# Side-chain requirements of a minibinder against an actinomycete heme peroxidase

The site on this heme peroxidase from Actinomycetes mixes exposed aromatic and aliphatic side chains with arginines, lysines and aspartates. A binder has to cover the nonpolar surface while giving the neighboring charges and loop backbones suitable partners. All structures and binding changes described here are computed predictions, unconfirmed by measurement.

Target sequence: MADANLTELVLRRVRDKLGDPDNWRSPTGYPDSLALCIIDSIQSLGVRYSTVELVVRRYRAARPGAADTDGPKELLSTFDDAGDVDDWARDIGTRNRTSTKPGAPLKAAAIKTAASFLDEAGVSSPAQLRALDPEQLAEIKTGWLRLPAQRSGISWRYFLMLAGVPGVKADRMICRFVQDATGKPKPLIAPAAAARAIEGAALRLGVSATTLDHAIWRWQSGRA

Starting 92-residue minibinder: MSLVERYLADPDDPEVAQEVAEAIRAAETVPMKPPLLGDEEGERYLVSSVVNLEGKLYLLVLNLETGRPEVRKASEDRAFYALMEIRLQAQQ

Predicted complex (target, then binder):
């Protein structure tokens, strides 16, 4: 099915089923601070959201007036200023570890490692990340997934969401919605084609692809 | 093996099931509002909450085919959407 046709079918179903886009809510991220995107994405796995809020507040207190535009270099400088990773964990972060396995690194260590990786890769802001073409983004993704504790891809996907990078990964619920939009059980719509159709429909609606993806997923998941 | 790994290997063991239930009651549990419908290979379930057990995220579900509560590992996609819902609820 041609991508433009699939986009139109998805758009029609969205308008028919999901109501007014102004009522779709999505979480806010950090459009200008790659530092906060790194911190929040790694800290968020397996902890209470109030803990993530505390770390962000403490980082902002350590970087007054600057935190919301900081990149990896500025984040790395806060580790140097604190002394070491254990000092950063005490003063800004937490002593949470990335897993319960013996020897798992502190989340603070994982944050420092991710900041070093992005600094070495020359990615300093969410705007730069958003501007990468798909091959460049895939290269950064590959490097992130090789970092200790980041192999599952959950933090990467959350990182992209916080940075405002359009990134629709069509799971089974998303693919089902797109397939239903065709009105046919076959041919099966490939996940990549489903994702592109959602991206195109979001553009037409004037919302981010992440917002539309989330709205579709909530509708498809909650219609029980 | 962790407690949850023992549960997943033998969910019908009443001693393990009781230990898991006690761990969940003591743990941070974040409700999904509204509950999220899942469908894995034709088995429908409702995700009622996310729980942090021993540093890992798990889903508390009601299996709609059996009527029974279960604990399940979070797939990458499930964990991502659960984190988004938790964040959205907290920002309201």
């Amino acid at each position: 099915m041609a991508d433009a046709n699939l986009t139109e079918l998805v758009l029609r179903r969205v308008r028919d089923k999901l109501g007014d886009p102004d009522n779709w809510r999505s979480p806010t991220g950090y459009p200008d601070s790659l530092a906060l995107c790194i911190i929040d994405s790694i800290q968020s796995l397996g902890v209470r959201y109030s803990t993530v809020e505390l770390v962000v507040r403490r980082y902002r207190a350590a970087r007054p007036g600057a935190a919301d535009t900081d990149g990896p270099k500025e984040l790395l400088s806060t580790f140097d200023d604190a002394g070491d990773v254990d000092d950063w964990a005490r003063d800004i972060g937490t002593r949470n570890r990335t897993s319960t396995k013996p020897g798992a690194p502190l989340k603070a260590a994982a944050i420092k490692t991710a900041a070093s990786f992005l600094d070495e890769a020359g990615v300093s802001s969410p705007a730069q990340l958003r501007a990468l073409d798909p091959e460049q983004l895939a290269e950064i993704k590959t490097g992130w997934l090789r970092l200790p504790a980041q192999r599952s891809g959950i933090s990467w996907r959350y990182f992209l969401m916080l940075a405002g990078v359009p990134g629709v990964k069509a799971d089974r619920m998303i693919c089902r919605f797109v397939q239903d939009a065709t009105g046919k059980p076959k041919p099966l719509i490939a996940p990549a084609a489903a994702a592109r159709a959602i991206e195109g429909a979001a553009l037409r609606l004037g919302v981010s692809a992440t917002t539309l993806d989330h709205a579709i997923w909530r509708w498809q998941s909650g219609r029980a | 093996m962790s407690l949850v790994e023992r549960y997943l290997a033998d969910p019908d063991d009443p001693e393990v099931a009781q230990e898991v239930a006690e761990a969940i009651r003591a743990a941070e549990t974040v409700p999904m509002k509204p509950p999220l419908l899942g469908d894995e290979e034709g088995e429908r379930y409702l995700v009622s909450s996310v729980v942090n057990l021993e540093g890992k995220l798990y889903l508390l579900v009601l299996n709609l085919e059996t009527g029974r509560p279960e604990v399940r590992k979070a797939s990458e996609d499930r964990a991502f959407y659960a984190l988004m819902e938790i964040r959205l609820q907290a920002q309201q």

The binder's third helix forms most of the starting interface. Its F80 and M84 lie against target M161, while its D77, E85 and R87 form salt bridges with target R157, R218 and D40, respectively. Each trial makes substitutions in the template, the best design so far, and is compared with it.

## The third helix and outlying positions

In trial 1, E28Y+Y81F+A90L scores far below the template. Binder Y81 loses the hydroxyl that hydrogen-bonds to target R157 and D213, an aromatic ring replaces the acid beside target R48, and a larger side chain faces target Y49. The variant cannot be placed reliably, so the cause is unresolved.

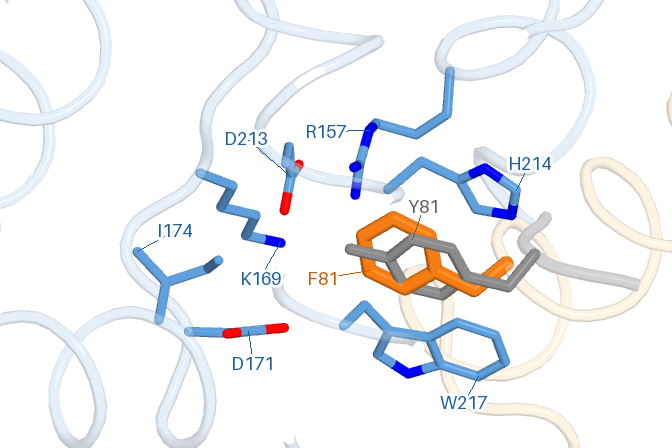
Y81F near target R157, D213 and W217, with the old side chain gray, the new one orange and target residues blue. These views use one predicted model apiece and draw its polar contacts as dashes; the text follows the consensus of the predictions, so the two can differ.

Trial 2, E54D+L57P+Y81E, is predicted to impair binding. Glutamate removes the ring resting on target W217 and would bring negative charge toward target D213. Proline may also distort the binder's third strand, and aspartate shortens the residue touching target T100. Without a dependable pose, these remain possible causes only.

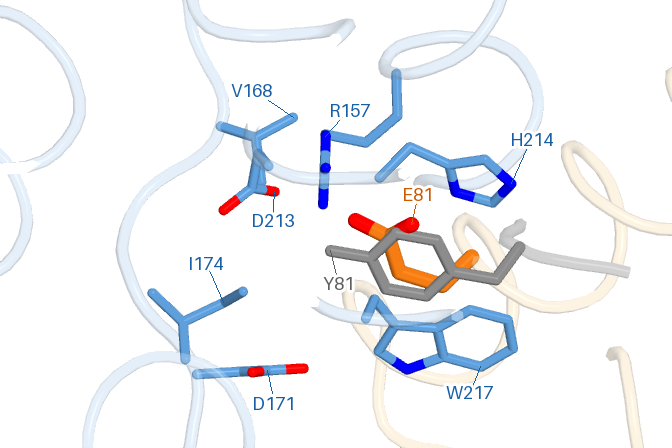
Y81E with target R157, D171, D213 and W217.

L88I, in trial 3, leaves predicted affinity about the same. Both isomers cover target R25, S26 and P27, and isoleucine also reaches target H214. This patch appears to accept either shape, and the template keeps leucine.

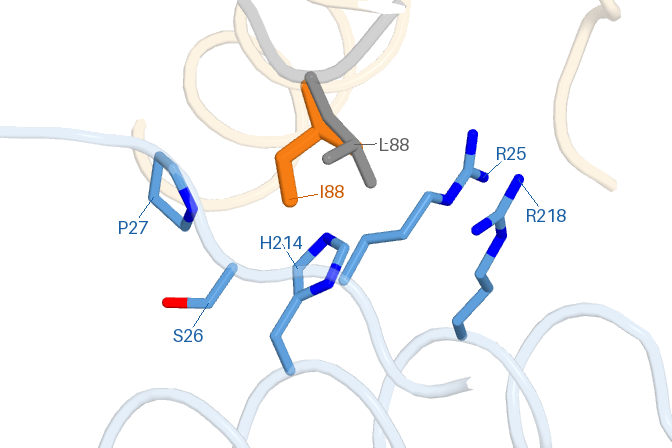
L88I beside target R25, S26, P27 and H214.

With K33D+L37Y+M84I in trial 4, predicted affinity falls sharply. Binder K33 and L37 have little contact to lose, whereas M84 fits among target P27, M161 and H214. A β-branched isoleucine may suit that space less than flexible methionine, but the pose is uncertain and the substitution is not isolated.

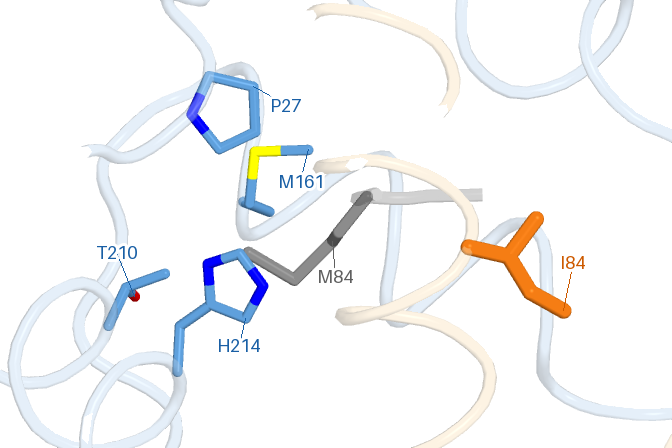
M84I, laid onto the earlier design's pose, among target P27, M161 and H214.

In trial 5, E43V scores level with the template and is not retained. Neither side chain at this second-strand position steadily touches the target, which is consistent with the result.

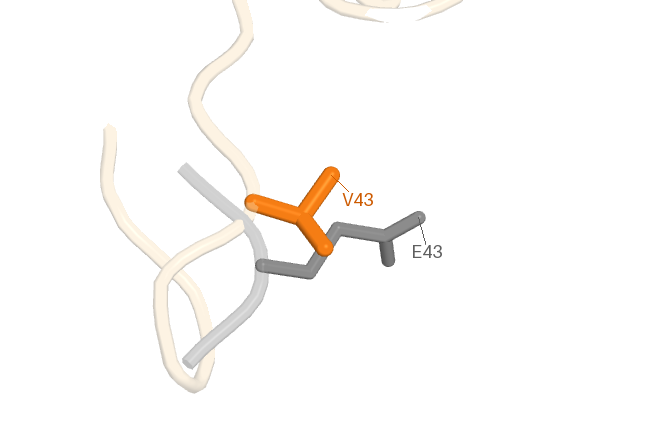
E43V, with no target residue close enough to draw.

Trial 6, I86A, is predicted to improve binding greatly and becomes the template. The isoleucine only grazes target Y49, and alanine makes no lasting contact. Elsewhere, binder G55 gains a backbone hydrogen bond to target S99, and binder R87 trades contact with target L162 for closer contact with Y158. Removing bulk may let the third helix settle better, although the local contacts alone do not explain so large a gain.

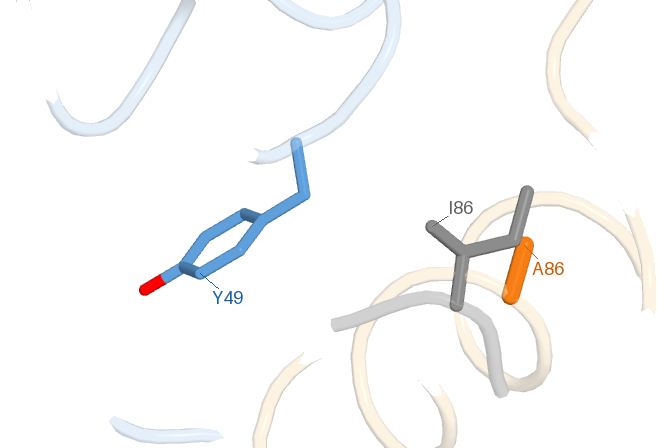
I86A next to target Y49.

Q91R, in trial 7, is expected to hurt binding badly. Binder Q91 touches and hydrogen-bonds to target Y49, while the arginine variant has no reliable pose. A longer, positive side chain may be unwelcome near target R25 and the binder's own R87.

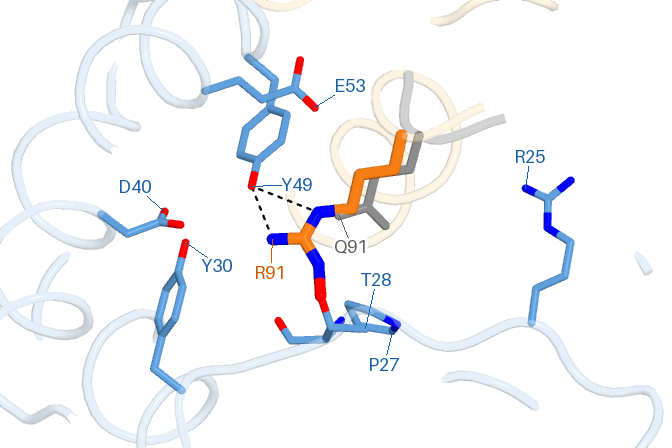
Q91R near target R25, P27, T28 and Y49.

## The first strand and the end of the third helix

In trial 8, G38Q scores far below the template. This first-strand glycine has no steady target contact, and glutamine merely brushes target S221, while binder E28 loses its hydrogen bond to the backbone of target R48. The strand may need glycine's small size or backbone freedom.

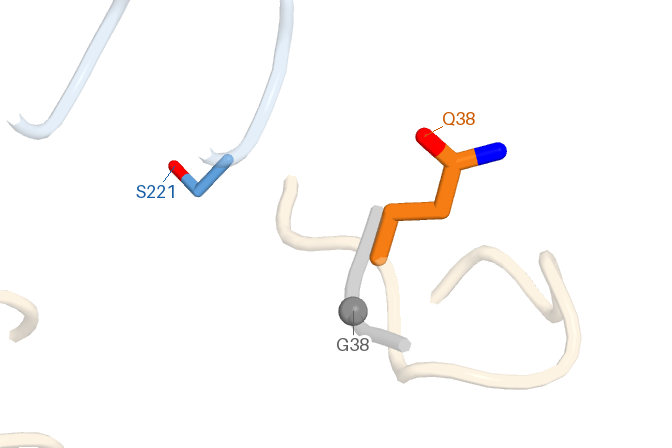
G38Q beside target S221.

For L62E+L88I+Q91E in trial 9, predicted affinity rises, and all three substitutions enter the template. Binder E91 stays against target Y49, adds contact with P27, and hydrogen-bonds to both the backbone and side chain of target T28. Binder I88 adds target S26, and position 62 remains off the interface. A carboxylate is a good acceptor for this target loop, and L88I alone was neutral earlier, so Q91E is a plausible contributor, though it is not isolated.

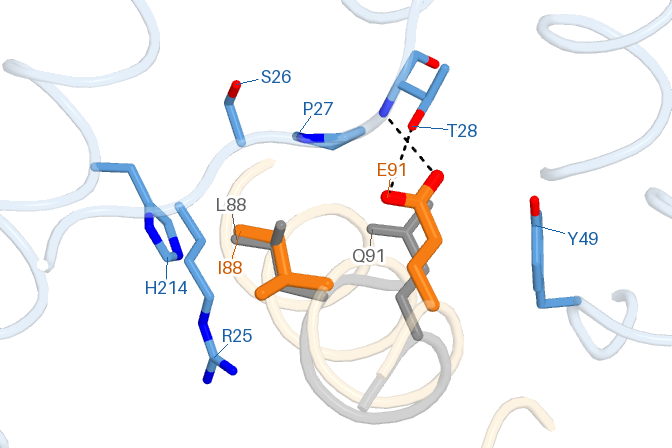
L88I+Q91E with target S26, P27, T28 and Y49.

Trial 10, S2G+G38Q+A86I, is predicted to impair binding severely. Binder position 2 stays clear of the target, and Q38 and I86 only skim target S221 and Y49, respectively. The loss agrees with the single-substitution trials, which favor the smaller residue at both 38 and 86.

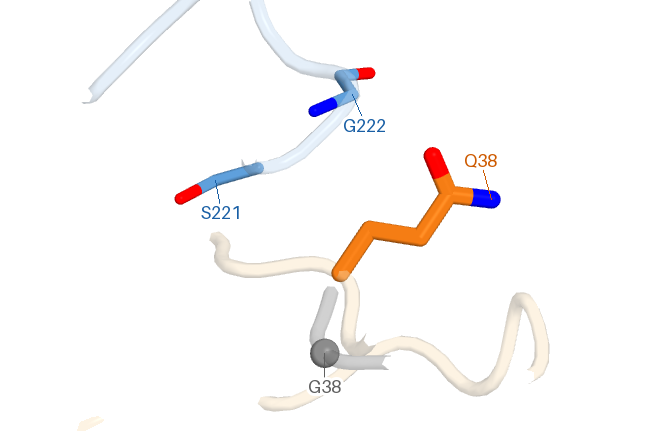
G38Q near target S221 and G222.

With P35L in trial 11, predicted affinity falls steeply. This first-strand proline makes no persistent target contact, and the variant has no well-defined pose, so contacts do not explain the result.

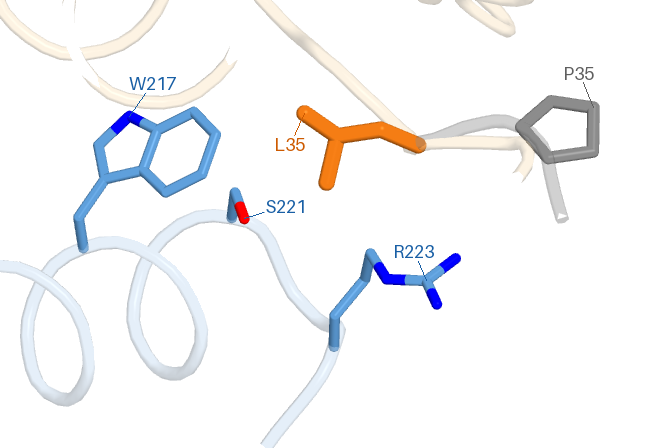
P35L, laid onto the earlier design's pose, near target W217, S221 and R223.

In trial 12, P35L+L36F+L57A scores far below the template. Binder L35 reaches target W217, but F36 gives up the contact that leucine made with that ring. Binder A57 largely withdraws from target L45 and I154, which L57 covered. The lost nonpolar contact may outweigh the gain, though the effects cannot be separated.

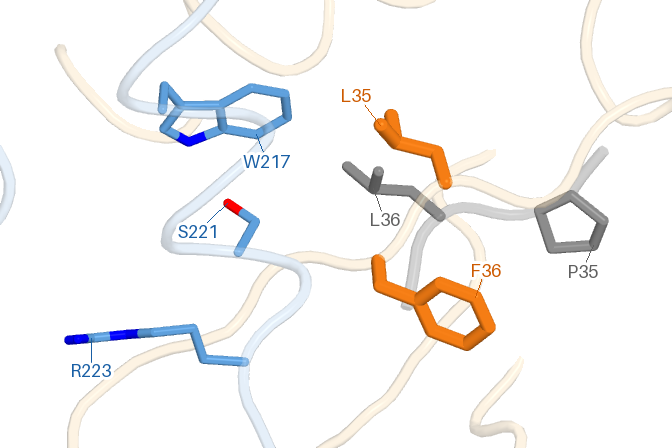
P35L+L36F beside target W217, S221 and R223.

## The central helix face and its flanking loops and strands

Trial 13, E28K+E54Q+F80Y, is expected to hurt binding greatly. Lysine reverses the charge of binder E28, which forms a salt bridge with target R48. Tyrosine adds a hydroxyl where binder F80 nestles among target R157, Y158 and M161, and E54Q removes an acid beside target K101. Any of these could be costly, and no trustworthy pose distinguishes them.

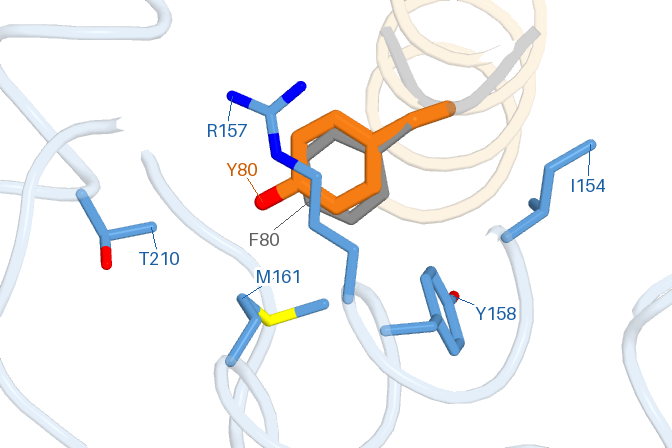
F80Y among target I154, R157, Y158 and M161.

G38Q, tried alone on the current template in trial 14, scores far below it. Glutamine finds no steady partner, and the hydrogen bonds from binder E28 to target N96 and binder G55 to target S99 disappear. As in trial 8, the effect seems indirect, perhaps a shift in how the binder sits.

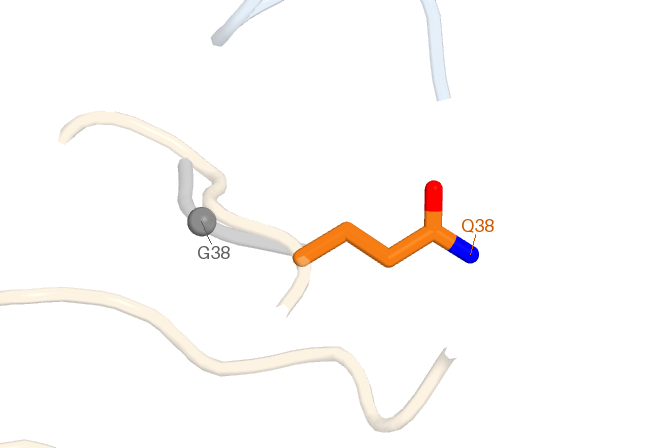
G38Q, with the old binder laid onto the new pose and no target residue close enough to draw.

In trial 15, D77L+E85P+R87A is predicted to impair binding severely. The substitutions remove the side chains that form salt bridges with target R157, R218 and D40, and proline is likely to disrupt the third helix. The variant cannot be positioned with confidence, and the individual costs are unknown.

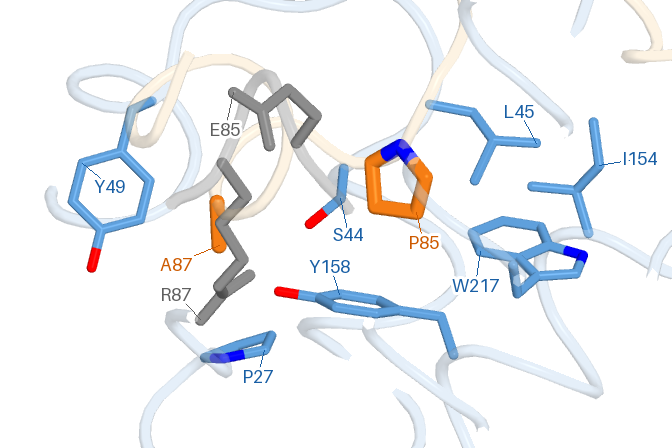
E85P+R87A with target P27, Y49, Y158 and W217.

With A82V in trial 16, predicted affinity falls. Valine presses against target W217, which alanine hardly reaches, but binder E28 and G55 lose their hydrogen bonds to target N96 and S99. Extra bulk on the helix may displace the binder enough to loosen these loop contacts.

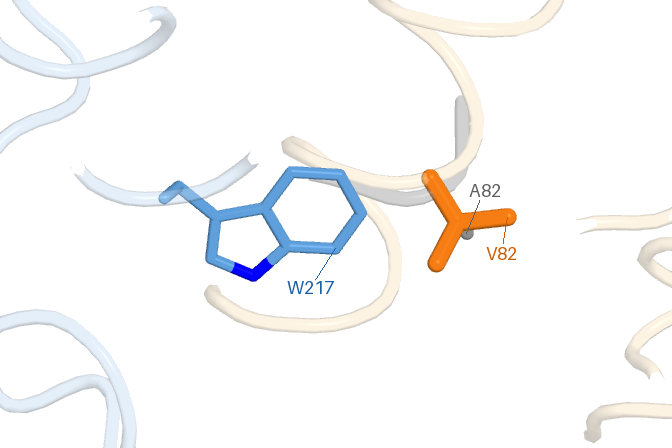
A82V beside target W217, with the old binder laid onto the new pose.

Trial 17, E28L+L36V+E91K, scores far below the template. Leucine cannot keep the salt bridge to target R48, valine shortens the side chain facing target W217, and lysine cannot replace the carboxylate that accepts hydrogen bonds from target T28. The result echoes Q91R, but the pose is unreliable and no single substitution can be blamed.

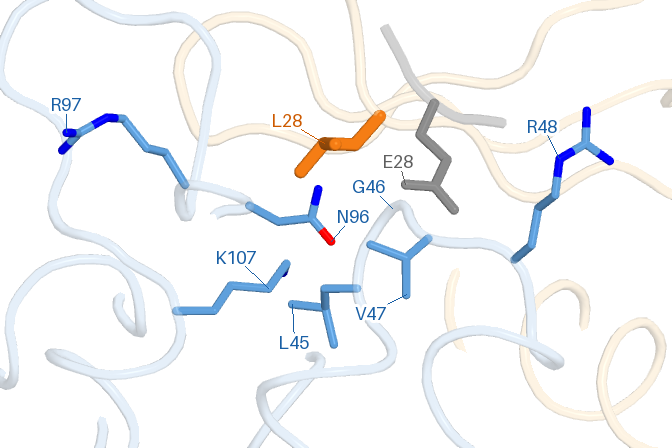
E28L near target V47, R48 and N96.

In trial 18, P35L+V61A+E65R is expected to help binding, and the set is carried forward. Binder L35 now lies against target W217 and R218. Along the same strand, L36 moves from target W217 to G222, L37 takes up contact with W217, and G38 forms a backbone-to-backbone hydrogen bond with target S221. Binder positions 61 and 65 have no steady target contact before or after. Because P35L alone scores far lower, V61A, E65R or both probably help the binder accommodate this arrangement.

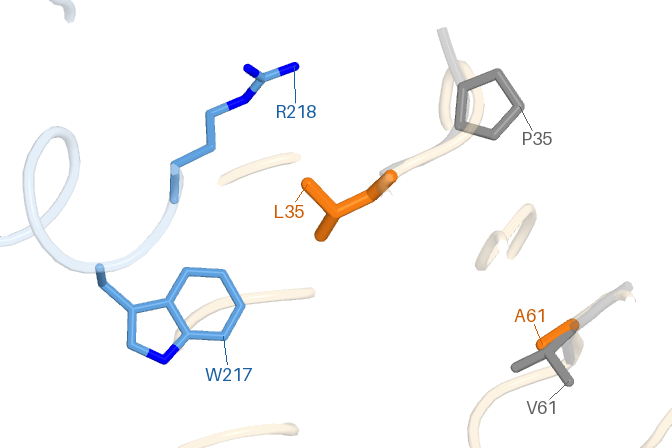
P35L+V61A with target W217 and R218, the old binder laid onto the new pose.

## The interface as a whole

The best design comes from trial 18. It carries P35L+V61A+L62E+E65R+I86A+L88I+Q91E, scores far above the starting design, and has a confidently predicted interface.

Final sequence: MSLVERYLADPDDPEVAQEVAEAIRAAETVPMKPLLLGDEEGERYLVSSVVNLEGKLYLLAENLRTGRPEVRKASEDRAFYALMEARIQAEQ

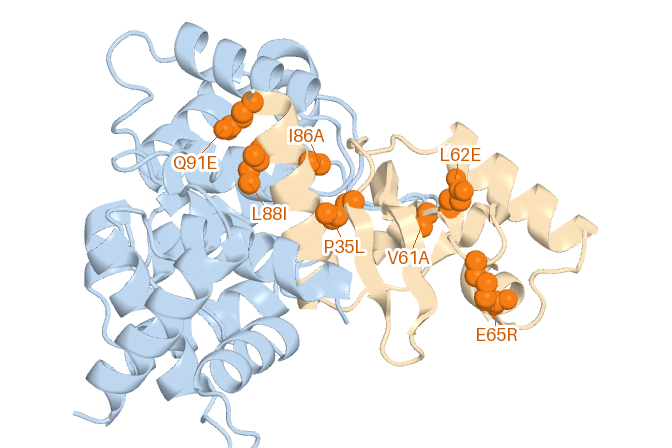
The final complex, with the target pale blue, the binder pale orange and side chains that differ from the start as orange spheres.

The predictions favor a binder helix with a nonpolar center and polar margins. Binder F80 and M84 cover the surface around target M161, Y81 offers a ring to target W217 and a hydroxyl to D213, and leucine or isoleucine at 88 covers target P27. Acids at binder 28, 40, 77 and 85 pair with target R48, R172, R157 and R218, while binder R87 pairs with target D40 and binder E91 hydrogen-bonds to target T28. Most of these roles rest on modelled contacts and combined substitutions.

At the edges, the predictions favor glycine at binder 38 and alanine at 82 and 86, with leucine at 35 favored only alongside V61A+E65R. They argue against added bulk at those small positions, positive charge at binder 91, and sets of substitutions that strip away the salt bridges or the hydroxyl of binder Y81.